# Interface edits in a minibinder against a family 26 glycosyl hydrolase

The target was a family 26 glycosyl hydrolase from Bacteroidota: MIFRPFHEFDGDWFWWGKGHTSKEDFIAVWRFTVSYLRDQLGVHNFIYAFSPDNKFTSEYEFLERYPGNEWVDMVGMDNYGDFGRDGKYNLEAGLKKLKIVSEYAQKHGKLAAFTETGLESIPNPTWWTETLLKTLKAEKLQLAYVLVWRNDTKSPTHFYAPFHGQVSEADFVKFYHDPYTLFEKDLKEVYK

The starting design was an 89-residue minibinder: GKLTPEPYKDDDGRDVLKITYEDDDGDKYSLKFVILDDDDGDDELELTDIDKDGNKTVQPADKSSGFFQYAPDQPLNYEKNKVVVMFSV

The two are predicted to dock like this:
Amino acid sequence: MIFRPFHEFDGDWFWWGKGHTSKEDFIAVWRFTVSYLRDQLGVHNFIYAFSPDNKFTSEYEFLERYPGNEWVDMVGMDNYGDFGRDGKYNLEAGLKKLKIVSEYAQKHGKLAAFTETGLESIPNPTWWTETLLKTLKAEKLQLAYVLVWRNDTKSPTHFYAPFHGQVSEADFVKFYHDPYTLFEKDLKEVYK
Amino acid sequence: GKLTPEPYKDDDGRDVLKITYEDDDGDKYSLKFVILDDDDGDDELELTDIDKDGNKTVQPADKSSGFFQYAPDQPLNYEKNKVVVMFSV
């Protein structure tokens, strides 16, 4: 299981984040949590993921609340803002942040992931190939996975995956069949 | 604000870590992590988010969420020129 406690801590929308909790308290509680679960209780099946939002612009800023390599198995980033939220695309910036994450992980023997992204209601008919896939391919990033956010059955607009008739459906089919992407079905075939 | 970790055993004997944030107005927010022993012998984690009014939101241990993510049925591996695509549930 990938456990990413206190995610998006570089924002202020959660009580564990910047503006509410000091970096010293954040680091101390992270180390306590990992020490308790892993070392005291002997829980060994968790991957601990350090996963900010997209508020960093350098490795220095990325690491501001970093608890240390002994306490982290995976580094990641949640990023909606550079990838089309509110009609705003900052793909060069988004790619730079993914490179910070991927390159730190490679240097320090960590896993790297794009831990959250998506476009709510997917109004862009080519978002899958021209926004997401194009960015992932641009630098041949080493990422274990990209996670797209969920569909809320209680909301007509809070969905991140296309359904039949959704404007991005044809583009998602191209994305799904691109040799760069692996889905759960493809993974089962590889391991047979 | 003030962060307080509290390890304990609950009434069912399960191991718990509760982390409480108290803001400057005295309002309290908590995350409660309950260790679950599953039938396969792997430990799982149930998370409860508790707001200032005591309203609880439970994050199921077997689903991707803001706090946990599951890779489907295999080890996380990076391959050159590929990426695994996952969806939250």

The site included the target's N-terminal strand (Met1 to Arg4), a loop bearing Trp15 and Trp16, a helical face from Asp25 to Leu41, and the strand from Tyr145 to Val148 with its surroundings. All structures and outcomes here were computed, and no affinity was measured.

Each mutant was made from the running best and compared with it, and its edits were discarded unless stated otherwise. Edited residues are always the binder's, and the residues they touch are the target's.

## The binder's strands and connecting segment

Mutant 1 changed Ile35 to Phe and Phe87 to Arg. Ile35 had touched target Leu37 and Leu41, while Phe87 sat among target Trp128, Val148, Ala161 and Phe172. One would expect this mutant to bind far more weakly than the starting design. The binder shifted, Phe35 kept only Leu41, and Arg87 merely grazed target Tyr180 and Leu182. A charge probably did not suit the hydrophobic pocket, although neither edit was tested alone.

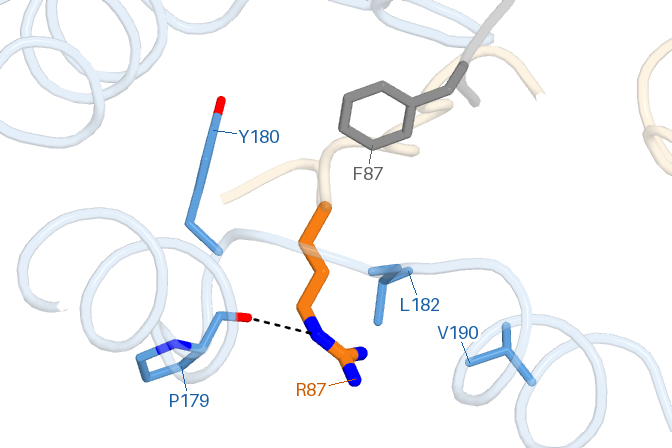
Phe87 to Arg, with the old binder overlaid on the new pose, the old side chain gray, the new one orange, and target Pro179, Tyr180, Leu182 and Val190 blue. In every panel, a dashed line is a polar contact in that particular model; the text goes by what most predictions agree on, which may be fewer bonds.

Mutant 2 changed Ser30 to Ala in a strand and Pro75 to Ala in the helix. The old residues had only brushed target Trp15 and Tyr191, respectively. Predicted binding went up, and this mutant became the running best. Ala30 still brushed Trp15, and Ala75 lightly touched target Ala144 and Tyr145. Nearby, binder Ala71 gained target Tyr145, binder Leu76 gained target Ile47, and binder Tyr78 hydrogen-bonded to the target Ala112 backbone. Removing proline may have let this segment settle, though Ala30 could also have contributed.

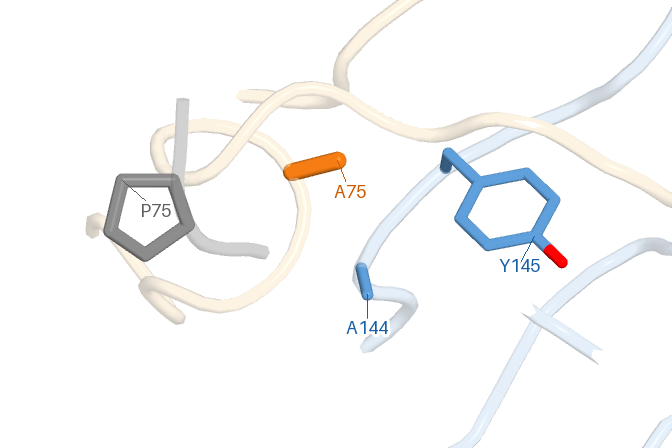
Pro75 to Ala near target Ala144 and Tyr145, with the old binder overlaid on the new pose.

Mutant 3 changed Gly66 to Pro and Met86 to Leu. The Gly66 backbone had hydrogen-bonded to target Arg4 and His7, and Met86 lay against target Tyr145 and Leu147. The modelled interface was plausibly as stable as before. Pro66 kept only the Arg4 bond, while Leu86 reproduced methionine's packing and strand pairing, suggesting that either nonpolar side chain fitted.

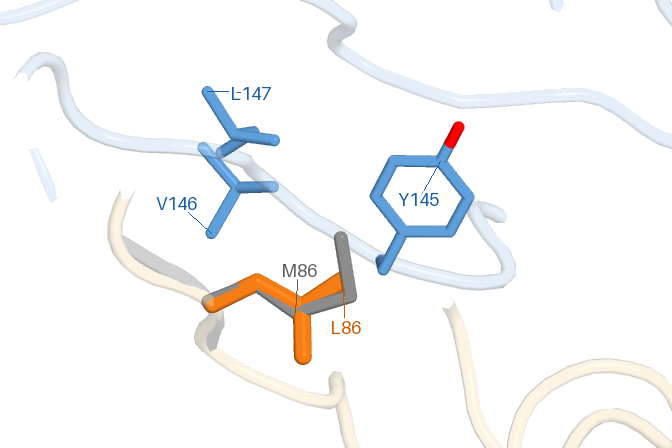
Met86 to Leu beside target Tyr145, Val146 and Leu147.

Mutant 4 changed two strand residues, Val16 to Pro and Val84 to Ser. The Val16 backbone had hydrogen-bonded to target Tyr36, and Val84 rested on target Tyr145 and Leu182. The predicted effect was much weaker binding. Pro16 lost the bond, and Ser84 kept its strand pairing but lost Leu182. Proline lacks an amide hydrogen and serine buries little nonpolar surface, so either could have been responsible.

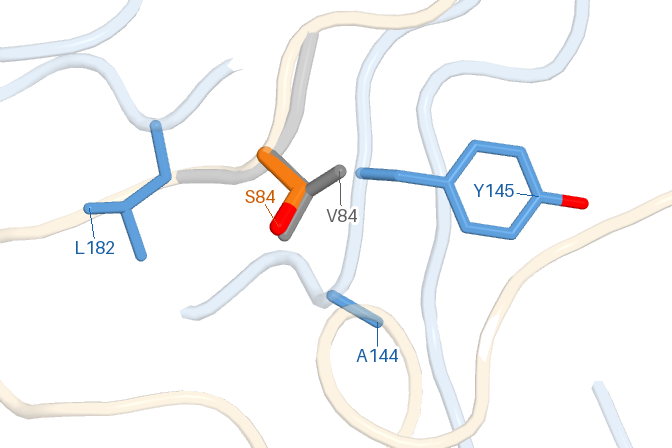
Val84 to Ser beside target Ala144, Tyr145 and Leu182.

Mutant 5 combined Val83 to Ile with Met86 to Leu. Val83 had touched target Leu136, Tyr145 and Tyr180, and Met86 target Tyr145 and Leu147. One would expect binding about as tight as that of the running best. Leu86 again preserved its contacts, and the larger Ile83 added target Leu143 and Val146, apparently without net benefit.

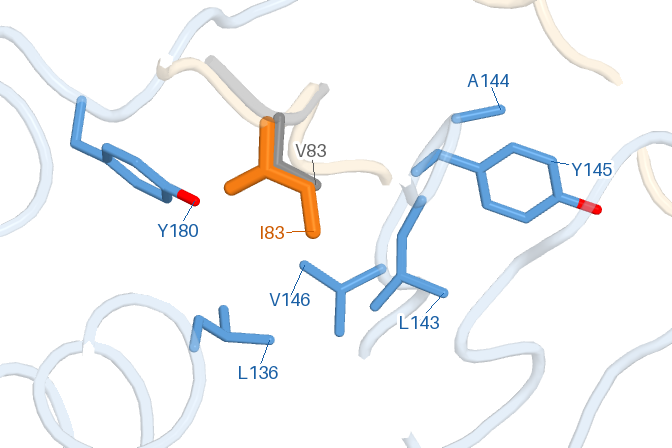
Val83 to Ile among target Leu136, Leu143, Tyr145, Val146 and Tyr180.

## The target's helical face and the loop around Ala144

Mutant 6 changed Asp15 to Asn and Ile35 to Thr. Both strand residues had touched target Leu41, and Ile35 also reached target Leu37. Predicted binding went down. Both new residues kept Leu41, but Thr35 lost Leu37. A small polar side chain may have suited this leucine patch poorly, though the effect of Asn15 was not isolated.

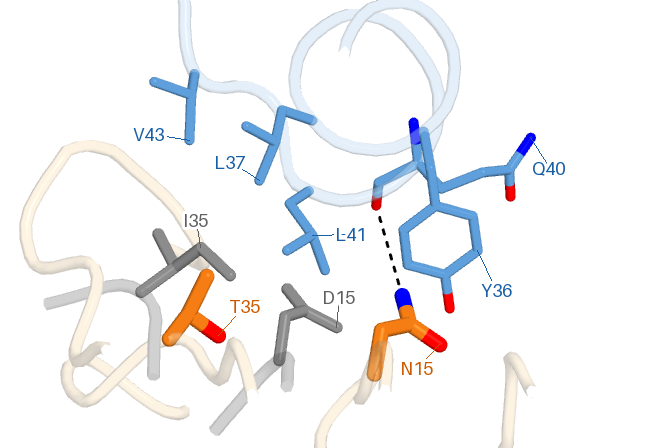
Asp15 to Asn and Ile35 to Thr near target Tyr36, Leu37 and Leu41.

Mutant 7 changed Tyr78 to Val and Val84 to Ile. Tyr78, in a loop, had touched target Leu111, Gln142, Leu143 and Ala144 and bonded to the Ala112 backbone, while Val84 touched target Tyr145 and Leu182. The computed interface was plausibly about equally stable. Val78 retained only Ala144, and Ile84 added target Leu187. Either the tyrosine contacts were dispensable or the added packing offset their loss.

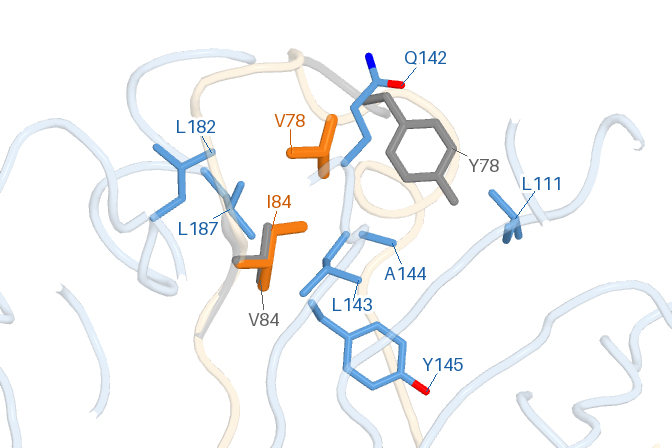
Tyr78 to Val and Val84 to Ile near target Leu111, Ala144, Tyr145, Leu182 and Leu187.

## The target's N-terminal strand and tryptophan loop

Mutant 8 changed Tyr21 to Arg and Phe67 to Ser. Tyr21 had lain against target Trp15 and His20, and the loop residue Phe67 against target Phe3, Pro5, Phe6, His7 and Trp16. The expected effect was weaker binding. Arg21 kept both contacts and added a bond to the His20 backbone, whereas Ser67 retained only backbone pairing with target Arg4. Loss of the ring at 67 seemed the likelier cause.

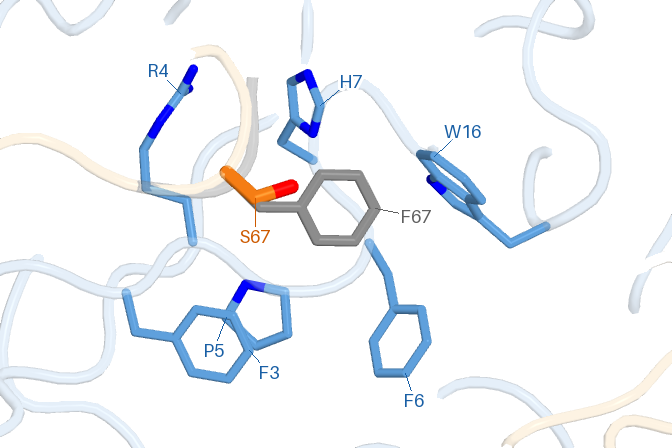
Phe67 to Ser among target Phe3, Arg4, Pro5, Phe6, His7 and Trp16.

Mutant 9 changed Ile19 to Val and Gln69 to Arg. Ile19 had touched target Phe6 and Val29. Gln69 touched target Ile2, Arg4 and Leu147 and hydrogen-bonded to Ile2, Thr115 and Tyr145. One would expect this mutant to bind about as tightly as the running best. Val19 added target Trp15, but Arg69 only skimmed target Met1 and Ile2. New contacts from binder Asn77 to target Leu143 and Ala144 may have compensated, but the contacts did not clearly explain the tolerance.

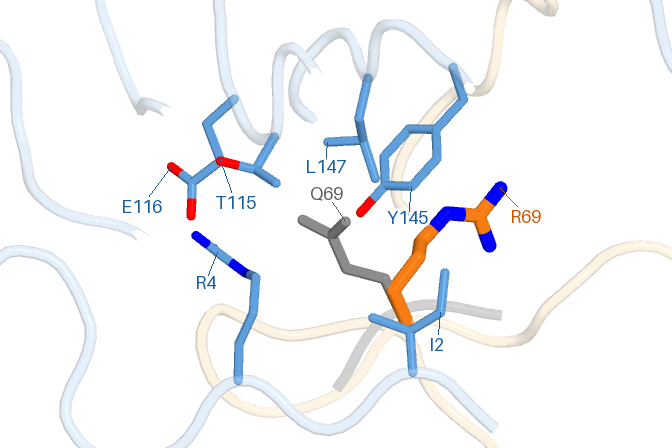
Gln69 to Arg near target Ile2, Arg4, Thr115, Tyr145 and Leu147.

Mutant 10 changed Phe33 to Val and Gln69 to Ile. Phe33 had met target Phe3, and Gln69 bridged the target strands bearing Ile2 and Tyr145. Computed binding was down. Val33 made no lasting contact, while Ile69 touched Ile2, Tyr145 and Leu147 without side-chain hydrogen bonds. Because Arg69 had also lost those bonds, the missing ring at 33 was the more plausible cause.

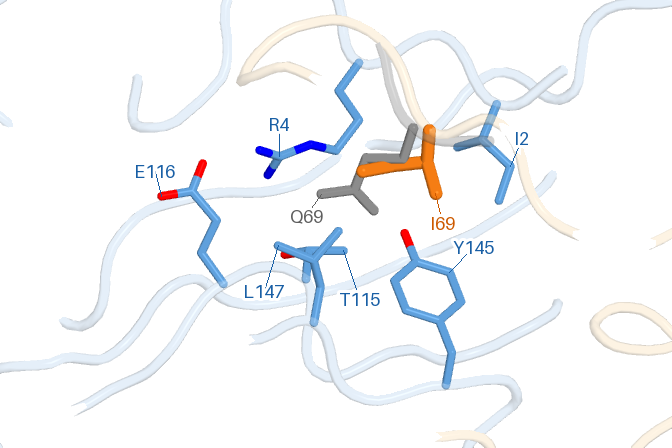
Gln69 to Ile near target Ile2, Thr115, Tyr145 and Leu147.

Mutant 11 changed Leu31 to Asn and Tyr78 to Phe. Leu31 had touched target Phe6, Trp15 and Trp16, and Tyr78 lay across target Leu111 and Gln142 to Ala144. The modelled interface was plausibly less stable. Asn31 kept only Trp15. Phe78 kept Leu111 and made a backbone bond to Gln142, but lost the Ala112 bond. Since Val78 had also lacked that bond, a polar amide among aromatic rings at 31 seemed the likelier problem.

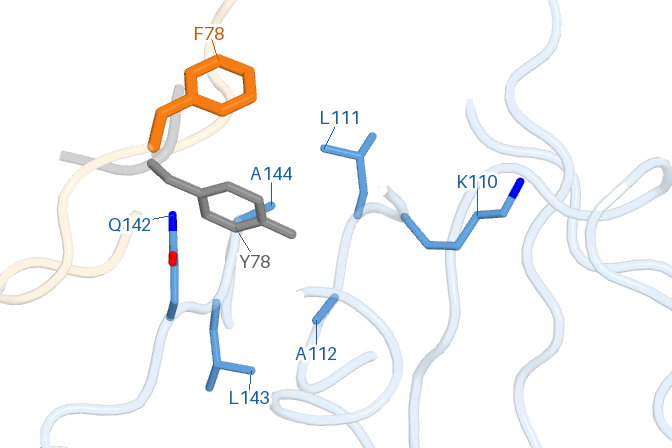
Tyr78 to Phe near target Leu111, Ala112, Gln142 and Ala144.

## The binder's C-terminal strand and the loop at residue 43

Mutant 12 changed Lys82 to Phe and Met86 to Leu. Lys82 had bonded to the target Pro179 backbone and touched Leu182, while Met86 paired with target Val146 and Val148. The predicted effect was far weaker binding. The pose moved, with Phe82 taking the pocket previously held by binder Phe87, and Leu86 moving to target Leu136, Val146 and Tyr180. Leu86 had twice been tolerated, so a competing phenylalanine probably pulled the strand out of register.

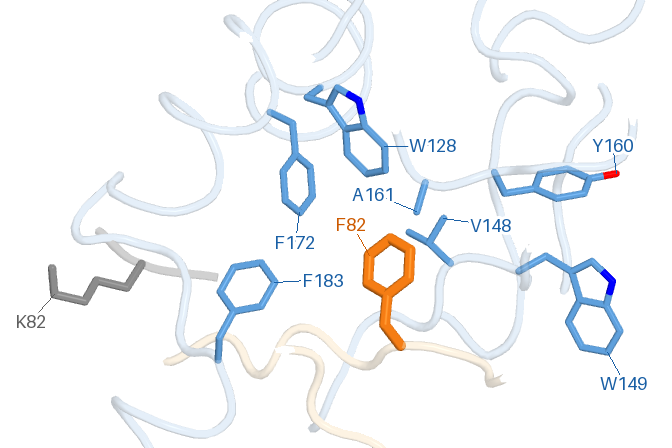
Lys82 to Phe among target Trp128, Val148, Ala161 and Phe172, with the old binder overlaid on the new pose.

Mutant 13 changed Leu31 to Ile and Asp43 to Gln. Leu31 had touched target Phe6, Trp15 and Trp16. Asp43 touched target Val43 and Phe46, and its backbone bonded to Asn45. One would expect essentially unchanged binding. Ile31 lost Phe6 and Gln43 lost Phe46, but their other contacts remained. Nonpolar cover of both tryptophans may have sufficed.

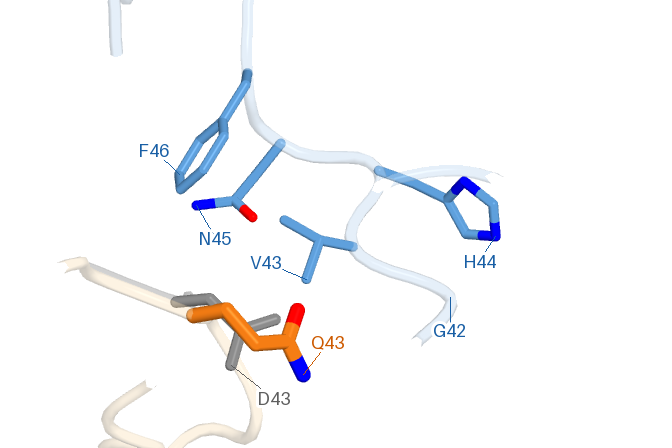
Binder Asp43 to Gln beside target Val43, Asn45 and Phe46.

Mutant 14 changed Val83 to Asp and Val85 to Trp. Val83 had touched target Leu136, Tyr145 and Tyr180, and Val85 target Val146, Phe175, Thr181 and Phe183. Predicted binding fell. In a shifted pose, Asp83 only grazed target Arg150, while Trp85 paired with target Val148 and reached Ala161, Phe172 and Phe183. Charge, bulk or both probably disrupted the strand's close fit.

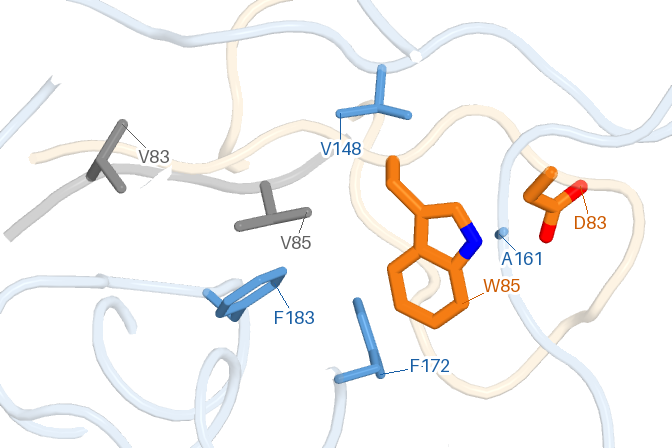
Val83 to Asp and Val85 to Trp with target Val148, Ala161, Phe172 and Phe183, the old binder overlaid on the new pose.

## The surface between target Leu41 and Phe3

Mutant 15 changed Asp15 to His and Asp43 to Asn. Asp15 had touched target Leu41, and Asp43 target Val43, Asn45 and Phe46. The modelled interface was plausibly more stable, and this mutant became the running best. His15 kept Leu41, Asn43 kept Val43 and Asn45, and binder Leu45 gained target Leu37. Removing two negative charges beside a nonpolar patch may have helped. The contacts did not explain the gain, however, and mutants removing either charge alongside another edit had not improved.

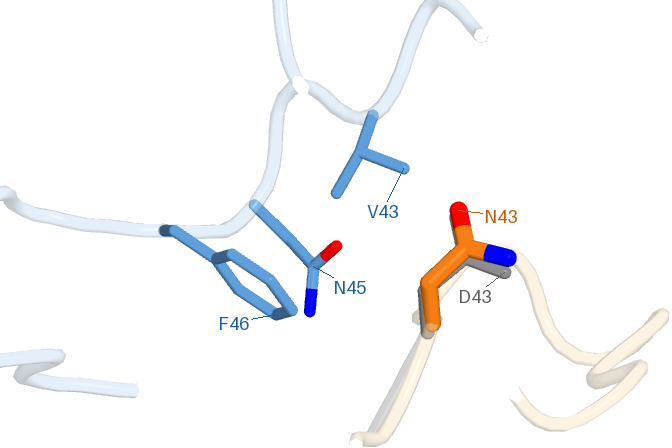
Binder Asp43 to Asn beside target Val43, Asn45 and Phe46.

Mutant 16 changed Phe33 to Trp and Tyr78 to Phe. Phe33 had touched target Phe3, and Tyr78 target Leu111, Ala112 and Gln142 to Ala144. The expected effect was weaker binding. Trp33 kept Phe3, but binder Leu45 lost target Met1 and binder Phe67 lost target Phe6. Phe78 again lost Ala112, Leu143 and Ala144. The larger ring may have crowded its neighbors, although Phe78 could also have been responsible.

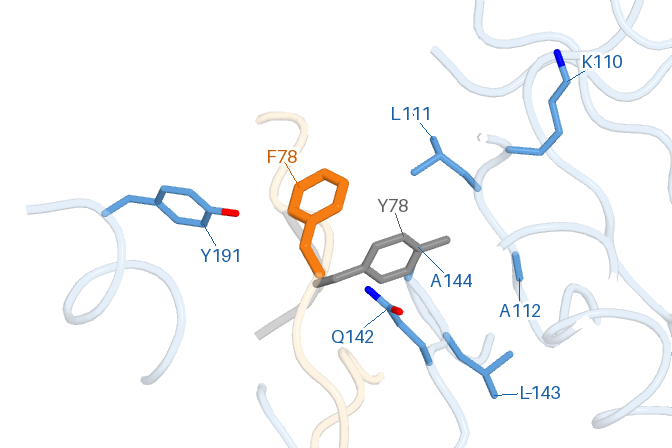
Tyr78 to Phe near target Leu111, Ala112, Gln142, Leu143 and Ala144.

Mutant 17 changed Ile35 to Leu and Phe68 to Ile. Ile35 had touched target Leu37 and Leu41, and Phe68 target Met1 and Phe3. One would expect binding about as tight as that of the running best. Leu35 traded Leu37 for target Val43, and Ile68 kept only Met1. Both positions apparently accepted an aliphatic substitute.

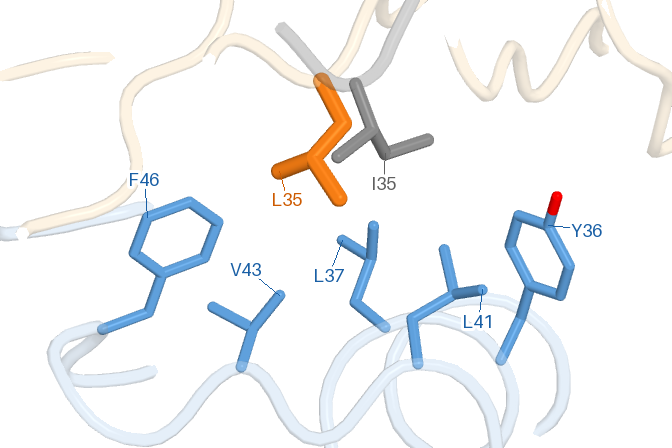
Ile35 to Leu among target Leu37, Leu41 and Val43.

Mutant 18 combined Ile35 to Leu with Phe67 to Tyr. Ile35 had touched the same two leucines, and Phe67 target Phe3, Pro5, Phe6, His7 and Trp16. Predicted binding was flat. Leu35 repeated its trade, and Tyr67 kept His7, Trp16 and the backbone pairing with target Arg4. Retaining a ring probably preserved enough packing.

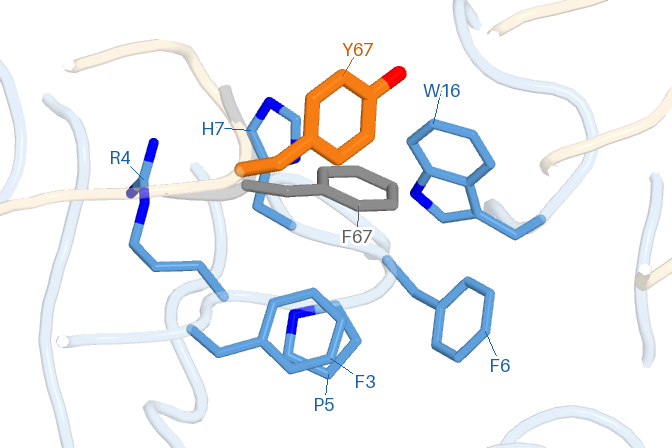
Phe67 to Tyr among target Phe3, Arg4, His7 and Trp16.

## The whole interface

The best design overall was mutant 15, carrying Ser30 to Ala, Pro75 to Ala, Asp15 to His and Asp43 to Asn. It was predicted to bind far better than the start, with a confidently modelled interface.

Its sequence was: GKLTPEPYKDDDGRHVLKITYEDDDGDKYALKFVILDDDDGDNELELTDIDKDGNKTVQPADKSSGFFQYAPDQALNYEKNKVVVMFSV

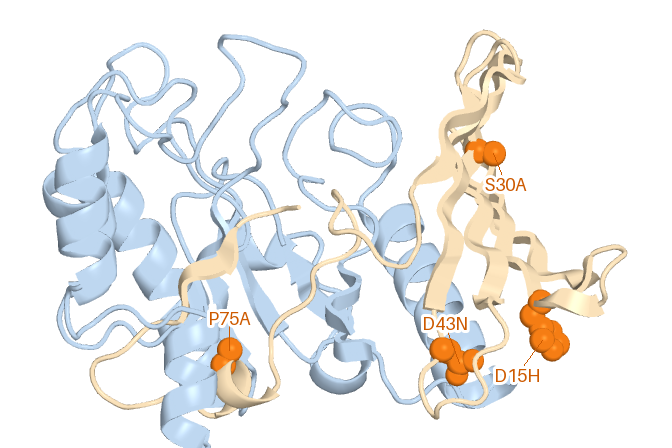
The final complex, with the target pale blue, the binder pale orange and side chains that differ from the start as orange spheres.

The predictions favored a binder strand paired with target Val146 and Val148. It carried valine or isoleucine at 83 and 84, valine at 85, methionine or leucine at 86, and Phe87 in the pocket by target Trp128. Across the target's N-terminal region, they favored an aromatic ring at binder position 67, phenylalanine at 33, and leucine or isoleucine at 31 and 35. Gains came at lightly contacting positions, with alanines at 30 and 75, and with histidine at 15 and asparagine at 43.

Because edits came in pairs, individual preferences remained inferences. On that basis, the predictions disfavored polar or charged residues at the binder's hydrophobic anchors, proline at 16, tryptophan at 33 or 85, and a phenylalanine at 82 that could compete for the pocket.